Scientist: The target is a bacterial FeoB-type G domain-containing protein, possibly just one domain of it. What is its site like?

Colleague: A helical surface rich in leucine and methionine lies beside a strand whose backbone is available for pairing. All structures and binding changes here are computed, and none is confirmed by measurement.

Scientist: The target sequence is MNIVLVGNPNVGKSVIFNALTGKYVTVSNYPGTTVEVAKGVGKFSGHTLSVIDTPGVNSLTAHSEDEKVTKDILSRSDISAIVQVADSKNMKRSLLLTLELMELNIPLVLNLK

The starting 63-residue minibinder is MKRKLLVEVFDLDGNLLEEHPYEQKSVGTLKVVLDGDVDEGVIFRFKDENGKVLKEVRSERIN

Folding the sequences together gives this model.
């Protein structure tokens, strides 16, 4: 299963990434950019996961390099689900991103922490 | 247009926590999960321009 983590900056998305993945984590620049992308392998509910951690973004408008990379990753045809990590105490910012992610027609899990 | 499509977020007691217009008419697949120490559940309610509820998603705890 291929999972993409998305979230606003500073919501603690890396904590969720580390909880989903194990020992096999790599970090590299996305091709042609200075944007770092982490990839890892883990398990959830008995399934083996391949997890991509995208940079924190507030939108998918592709105005910043981080947004361009995130949008490009989300254009893949092999994504099983998107996991949005969000702060339950700041729903306004998270809701805007949630609505944009729902337009992609990929299963979306909003993880409120 | 007089109305936009609307998403509303409620707590489990029925209090409105947040609302936002949205423009797409189809509502994709959404699941909401509570992680860690989150005390409060939420309900997302998606409405069309006439106020008809298109979809309702209740949060779930994964512990």
């Amino acid at each position: 299963m291929n999972i993409v983590l998305v979230g606003n900056p500073n919501v603690g998305k890396s904590v969720i990434f580390n909880a989903l993945t194990g020992k096999y984590v790599t970090v590299s620049n996305y091709p042609g950019t200075t944007v770092e992308v982490a990839k890892g392998v883990g398990k959830f509910s008995g399934h083996t996961l391949s997890v991509i951690d995208t940079p924190g973004v507030n939108s998918l408008t592709a105005h910043s390099e981080d947004e361009k990379v995130t949008k490009d990753i989300l254009s893949r045809s092999d994504i099983s689900a998107i996991v949005q990590v969000a702060d339950s105490k700041n729903m306004k910012r998270s809701l805007l991103l949630t609505l944009e992610l729902m337009e992609l027609n990929i299963p979306l899990v909003l993880n409120l922490k | 247009m007089k109305r936009k499509l609307l998403v509303e977020v409620f707590d489990l007691d029925g209090n409105l926590l947040e609302e936002h217009p949205y423009e797409q008419k189809s509502v994709g697949t959404l699941k909401v999960v509570l992680d860690g120490d989150v005390d409060e559940g939420v309900i997302f309610r998606f409405k069309d321009e006439n106020g008809k509820v298109l979809k309702e998603v209740r949060s779930e705890r994964i512990n």

How do they meet?

Colleague: The binder's third strand pairs with target L108, L110 and L112, while its other strands cover L95, L99 and M102. Residues we mention from 88 upward are the target's; lower numbers are the binder's. Each variant is built on the best design so far and compared with it.

Scientist: What does E18F/V33L do? In the second strand, E18 rests on K92; in the third, V33 touches V109 and N111.

Colleague: Predicted affinity increases, and both edits carry forward. F18 adds M91 and L95, while L33 keeps its backbone pairing but loses N111. Extra hydrophobic burial may help, though neither edit is isolated.

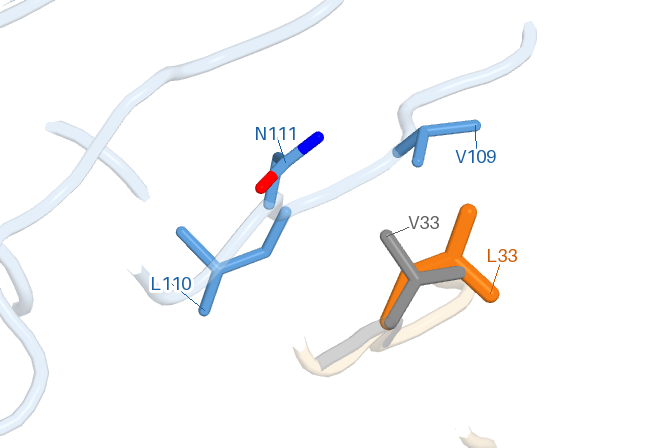
V33L beside target V109, L110 and N111, with the old side chain gray, the new one orange and target residues blue, as in the other close-ups. Here and below, any dashes link polar atoms that lie close in one sampled model; the description keeps to bonds found in a majority of the models.

Scientist: And F44L/F46L, in the fourth strand? F44 contacts L95 and L110, and F46 contacts M102.

Colleague: The calculation strongly disfavors it. L44 only grazes L95, and L46 has no lasting contact. Leucine probably lacks the rings' reach.

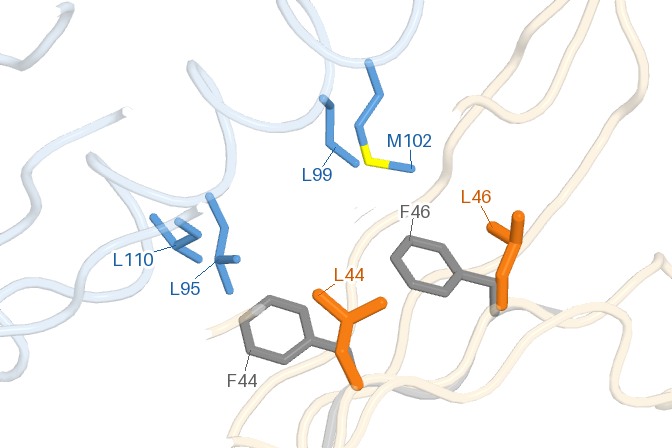
F44L/F46L with target L95, L99, M102 and L110.

Scientist: What about F46L alone, replacing only the ring against M102?

Colleague: It is inferior by the score, though less so than the pair. L46 again loses M102. The comparison suggests that each ring contributes.

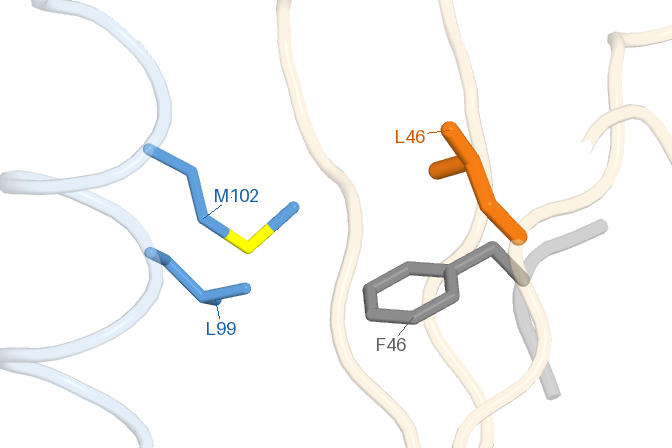
F46L with target L99 and M102.

Scientist: V38 sits in a loop against S88 and K113. How does V38K fare?

Colleague: Predicted affinity decreases sharply. K38 loses S88 and stays against K113, where like charges may repel.

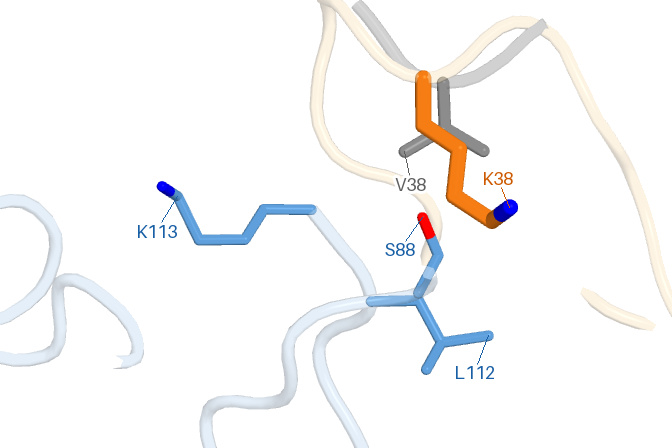
V38K with target S88, L112 and K113.

Scientist: Take G28A/K31L/L33I/V38F. Loop residue G28 brushes M102, K31 and L33 pair with the target strand, L33 also touches V109, and V38 meets S88 and K113.

Colleague: This is predicted to destabilize the complex. A28 reaches M102 and N105, L31 gains V109 as I33 loses it, and F38 trades K113 for M91 and L112. Pairing survives, and the contacts single out no cause.

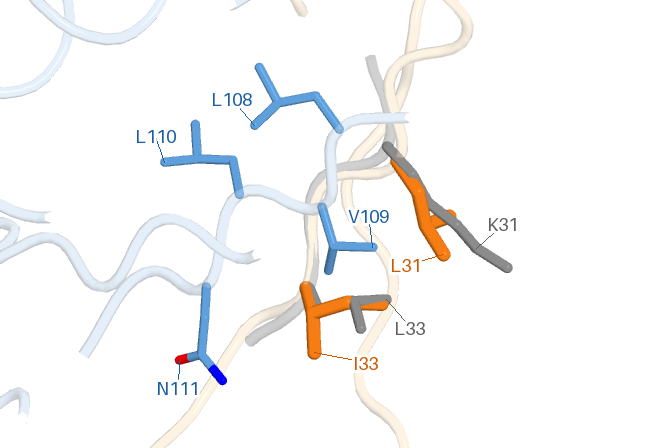
L33I and K31L with target L108, V109, L110 and N111.

Scientist: And G28A by itself, where glycine skims M102?

Colleague: The calculation disfavors it, although A28 now rests on M102. Glycine may permit a loop shape that alanine strains.

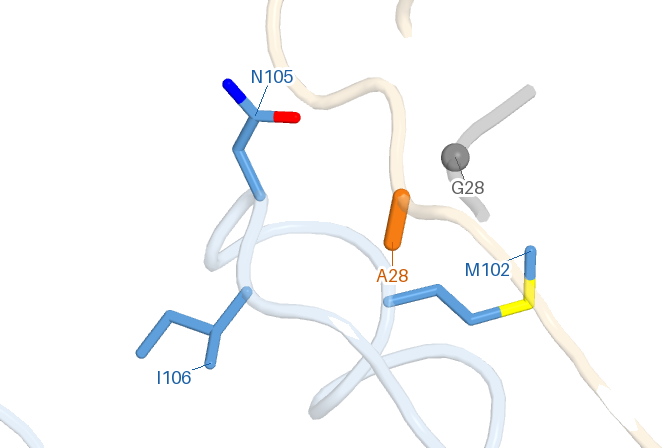
G28A with target M102, N105 and I106.

Scientist: In the second strand, H20 lies against L96. What happens with H20Q?

Colleague: It is superior by the score and joins the best design so far. Q20 also lies against L96, so the contacts don't explain the gain.

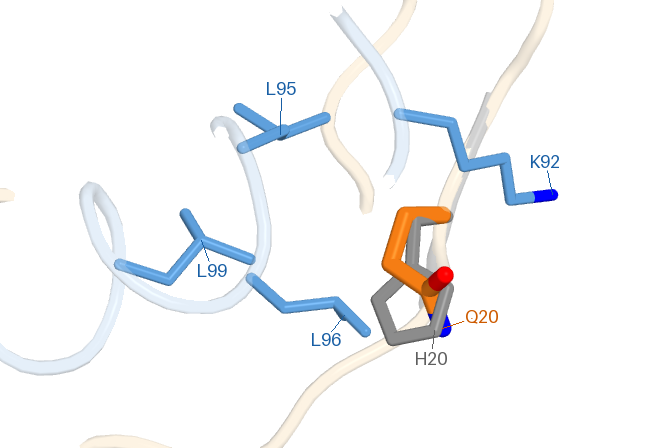
H20Q with target K92, L95, L96 and L99.

Scientist: How about V7W/E23N/L33I/I62L? First-strand V7 covers L95 and L99, L33 touches V109, and E23 and I62 graze E103 and N111, respectively.

Colleague: Predicted affinity decreases greatly. W7 adds T98 and M102, but the other edited side chains lose their contacts, and Q20 leaves L96. Tryptophan may crowd the interface, though the cause isn't isolated.

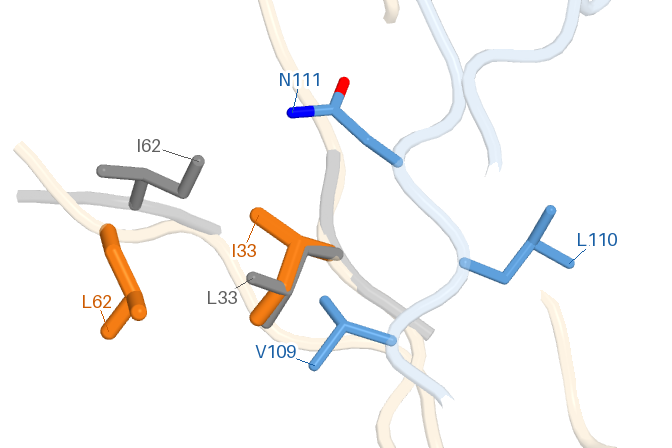
L33I and I62L with target V109, L110 and N111.

Scientist: Consider E19I/E23I/L30I/D35I. E19's backbone bonds to K92, and E23 brushes E103. Loop residue L30 nestles among T98, M102 and L108, while D35 pairs with L112 and touches N111 and K113.

Colleague: It is far inferior by the score. The binder shifts, I19 loses K92, I30 retains only M102, and I35 pairs with L110 instead. K31 loses its backbone bonds, so disrupted strand alignment is a likely cost.

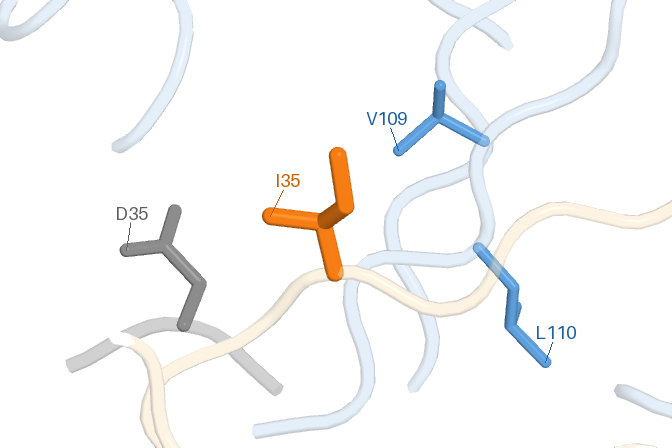
D35I with target V109 and L110, the old binder overlaid on the new pose.

Scientist: What of Q20R/V27F/T29L/L30Y? Q20 touches L96, V27 and T29 skim the surface around M102, and L30 sits among T98, M102 and L108.

Colleague: The calculation heavily disfavors it. R20 adds L99, F27 makes no stable contact, and L29 settles on M102 and L108. Y30 has only backbone bonding to L108, suggesting a rearranged loop that gives up leucine's packing.

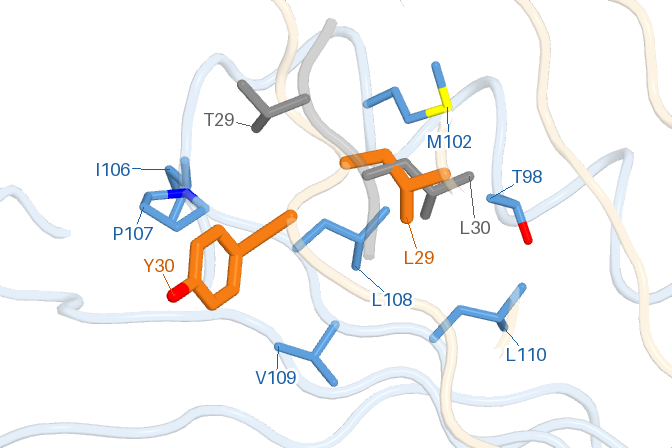
L30Y and T29L with target T98, M102, P107 and L108.

Scientist: And V7I/V27A/L30I/V38L? V7 covers L95 and L99, V27 brushes M102, L30 occupies its patch by L108, and V38 meets S88 and K113.

Colleague: Predicted affinity decreases markedly. The model finds no reliable placement for the binder, so there are no contacts to interpret, even though every edit stays hydrophobic.

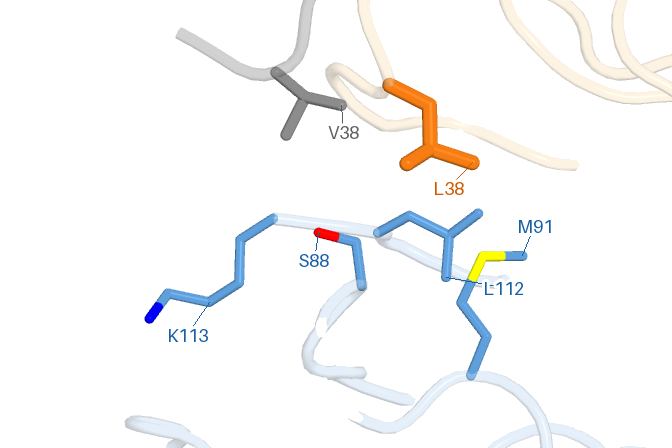
V38L with target S88, M91, L112 and K113.

Scientist: What does L30R alone do at that patch of T98, M102 and L108?

Colleague: It is predicted to destabilize the complex severely. R30 holds no contact, and the binder moves. A charged side chain probably cannot replace leucine on this largely nonpolar surface.

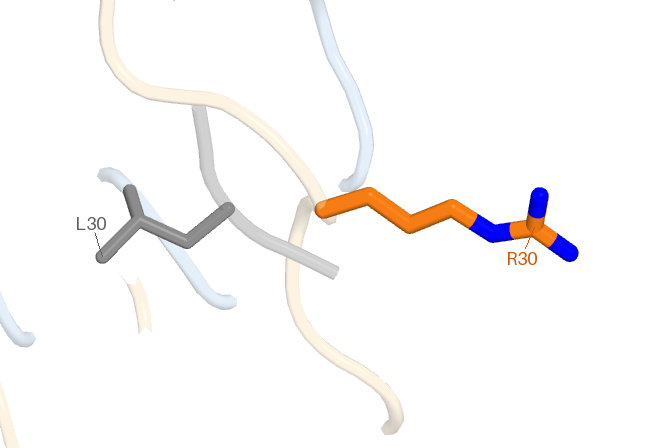
L30R, with the old binder overlaid on the new pose and no target residue close enough to draw.

Scientist: In the second strand, Q24 touches E103 and hydrogen-bonds to L99's backbone. How does Q24M compare?

Colleague: Predicted affinity is essentially unchanged, so the edit isn't kept. M24 lies against L99 and E103, perhaps offsetting the lost hydrogen bond with packing.

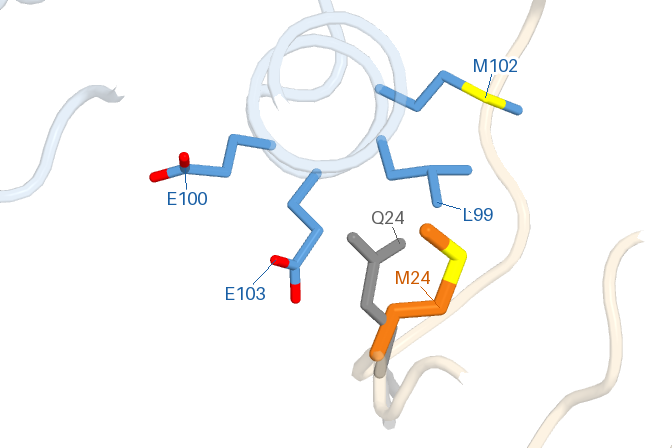
Q24M with target L99, E100, M102 and E103.

Scientist: What about F18E/Q24M/L33V/F44Y? F18 covers M91, K92 and L95, Q24 meets L99 and E103, L33 touches V109, and F44 contacts L95 and L110.

Colleague: The calculation favors it, making it the best design so far. E18 gives up M91, M24 rests on L99 and E103, V33 regains N111, and Y44 keeps the ring's contacts. Q20 also spreads onto L95 and L99. Positions 18 and 33 revert to their starting residues, so the earlier pair isn't essential, but no single edit can take the credit.

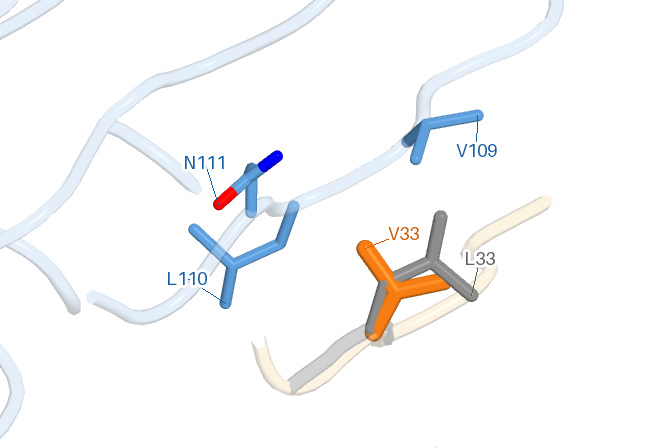
L33V with target V109, L110 and N111.

Scientist: Take L17R/L30F/L34V/F46V. L17 has no regular partner, L30 meets T98, M102 and L108, L34 touches L112, and F46 now covers L99 and M102.

Colleague: It is inferior by the score. R17 bonds to S88's backbone and V34 keeps L112, but F30 loses T98 and V46 loses both partners. That fits the earlier cost of removing the ring at 46.

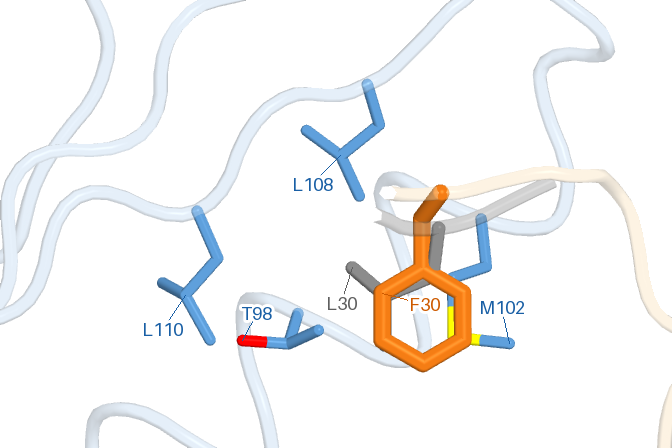
L30F with target T98, M102, L108 and L110.

Scientist: And Q20Y/M24V/G28A/Y44F? Q20 spans L95, L96 and L99, M24 meets L99 and E103, G28 brushes M102, and Y44 contacts L95 and L110.

Colleague: Predicted affinity decreases steeply. Y20 keeps the same partners, V24 loses L99, A28 presses on M102 and N105, and F44 adds M91. Elsewhere, L30 loses T98 and F46 loses L99. G28A, already unfavorable alone, may account for part of the drop.

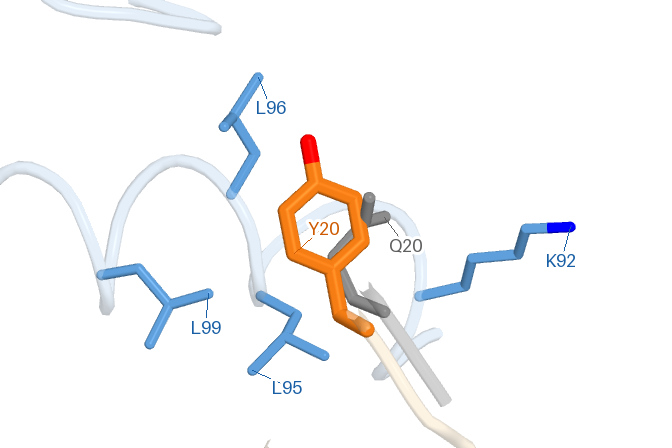
Q20Y with target K92, L95, L96 and L99.

Scientist: How about the loop edits T29N/E40Q? T29 skims M102 and I106 through L108, while E40 has no persistent contact.

Colleague: The calculation is about neutral, and neither is kept. N29 still grazes M102 and L108, and Q40 stays clear. Both positions seem peripheral enough to accept these polar swaps.

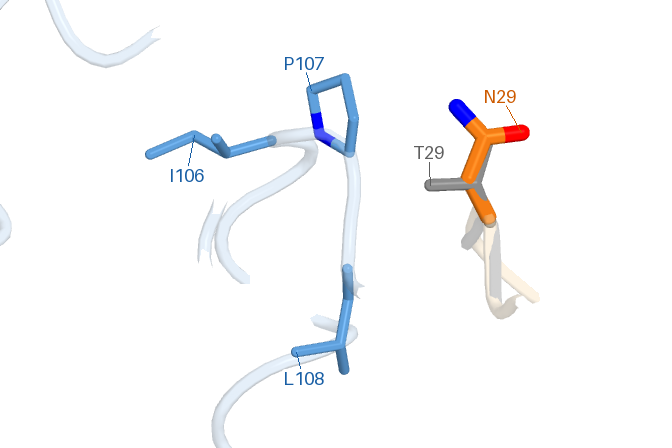
T29N with target I106, P107 and L108.

Scientist: What happens with K2Q/E23I/K25Q/L30K? K2, E23 and K25 each brush E103, and L30 sits against T98, M102 and L108.

Colleague: This is predicted to destabilize the complex greatly. Q25's backbone bonds to E103, but Q2, I23 and K30 make no lasting contact, and K31 unpairs from L108. As with arginine, charge at 30 is a likely cause.

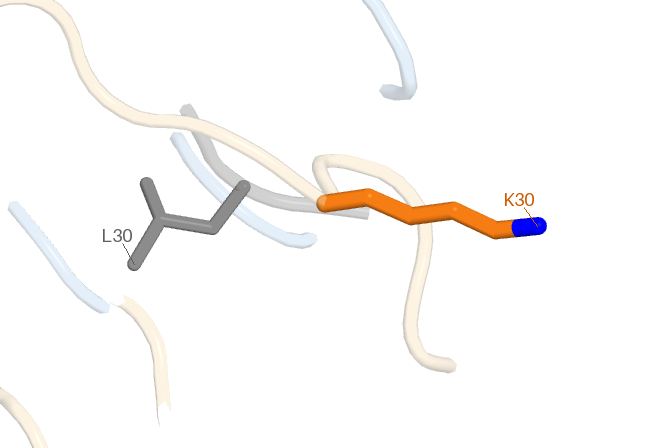
L30K, with no target residue close enough to draw.

Scientist: And F10L/E19S? These strand residues currently have no consistent target contact.

Colleague: It is about equal by the score and isn't carried forward. L10 stays clear and S19 only grazes K92, so the interface probably depends little on either side chain.

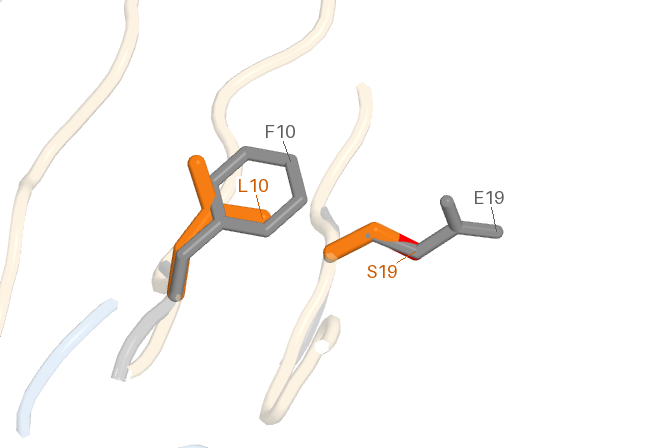
E19S/F10L, with no target residue close enough to draw.

Scientist: Which design is best overall?

Colleague: The one carrying H20Q/Q24M/F44Y relative to the start. It is far superior by the score, and its interface is confidently predicted.

Its sequence is MKRKLLVEVFDLDGNLLEEQPYEMKSVGTLKVVLDGDVDEGVIYRFKDENGKVLKEVRSERIN

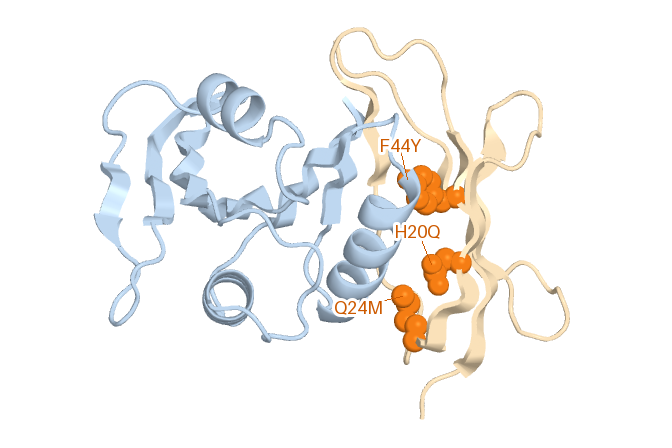
The final complex, with the target pale blue, the binder pale orange and side chains that differ from the start as orange spheres.

Scientist: So what does this target want from a binder?

Colleague: The predictions favor backbone pairing of binder residues 31, 33 and 35 with target L108, L110 and L112. Beside that, they favor leucine at 30 against T98, M102 and L108, and aromatic rings at 44 and 46 covering L95, L110, L99 and M102. Glycine suits 28, valine suits 38, and glutamine is preferred to histidine at 20. Either methionine or glutamine serves at 24. They disfavor positive charge at 30 or 38, alanine at 28, smaller aliphatic replacements for the rings, and combinations that disturb the strand pairing.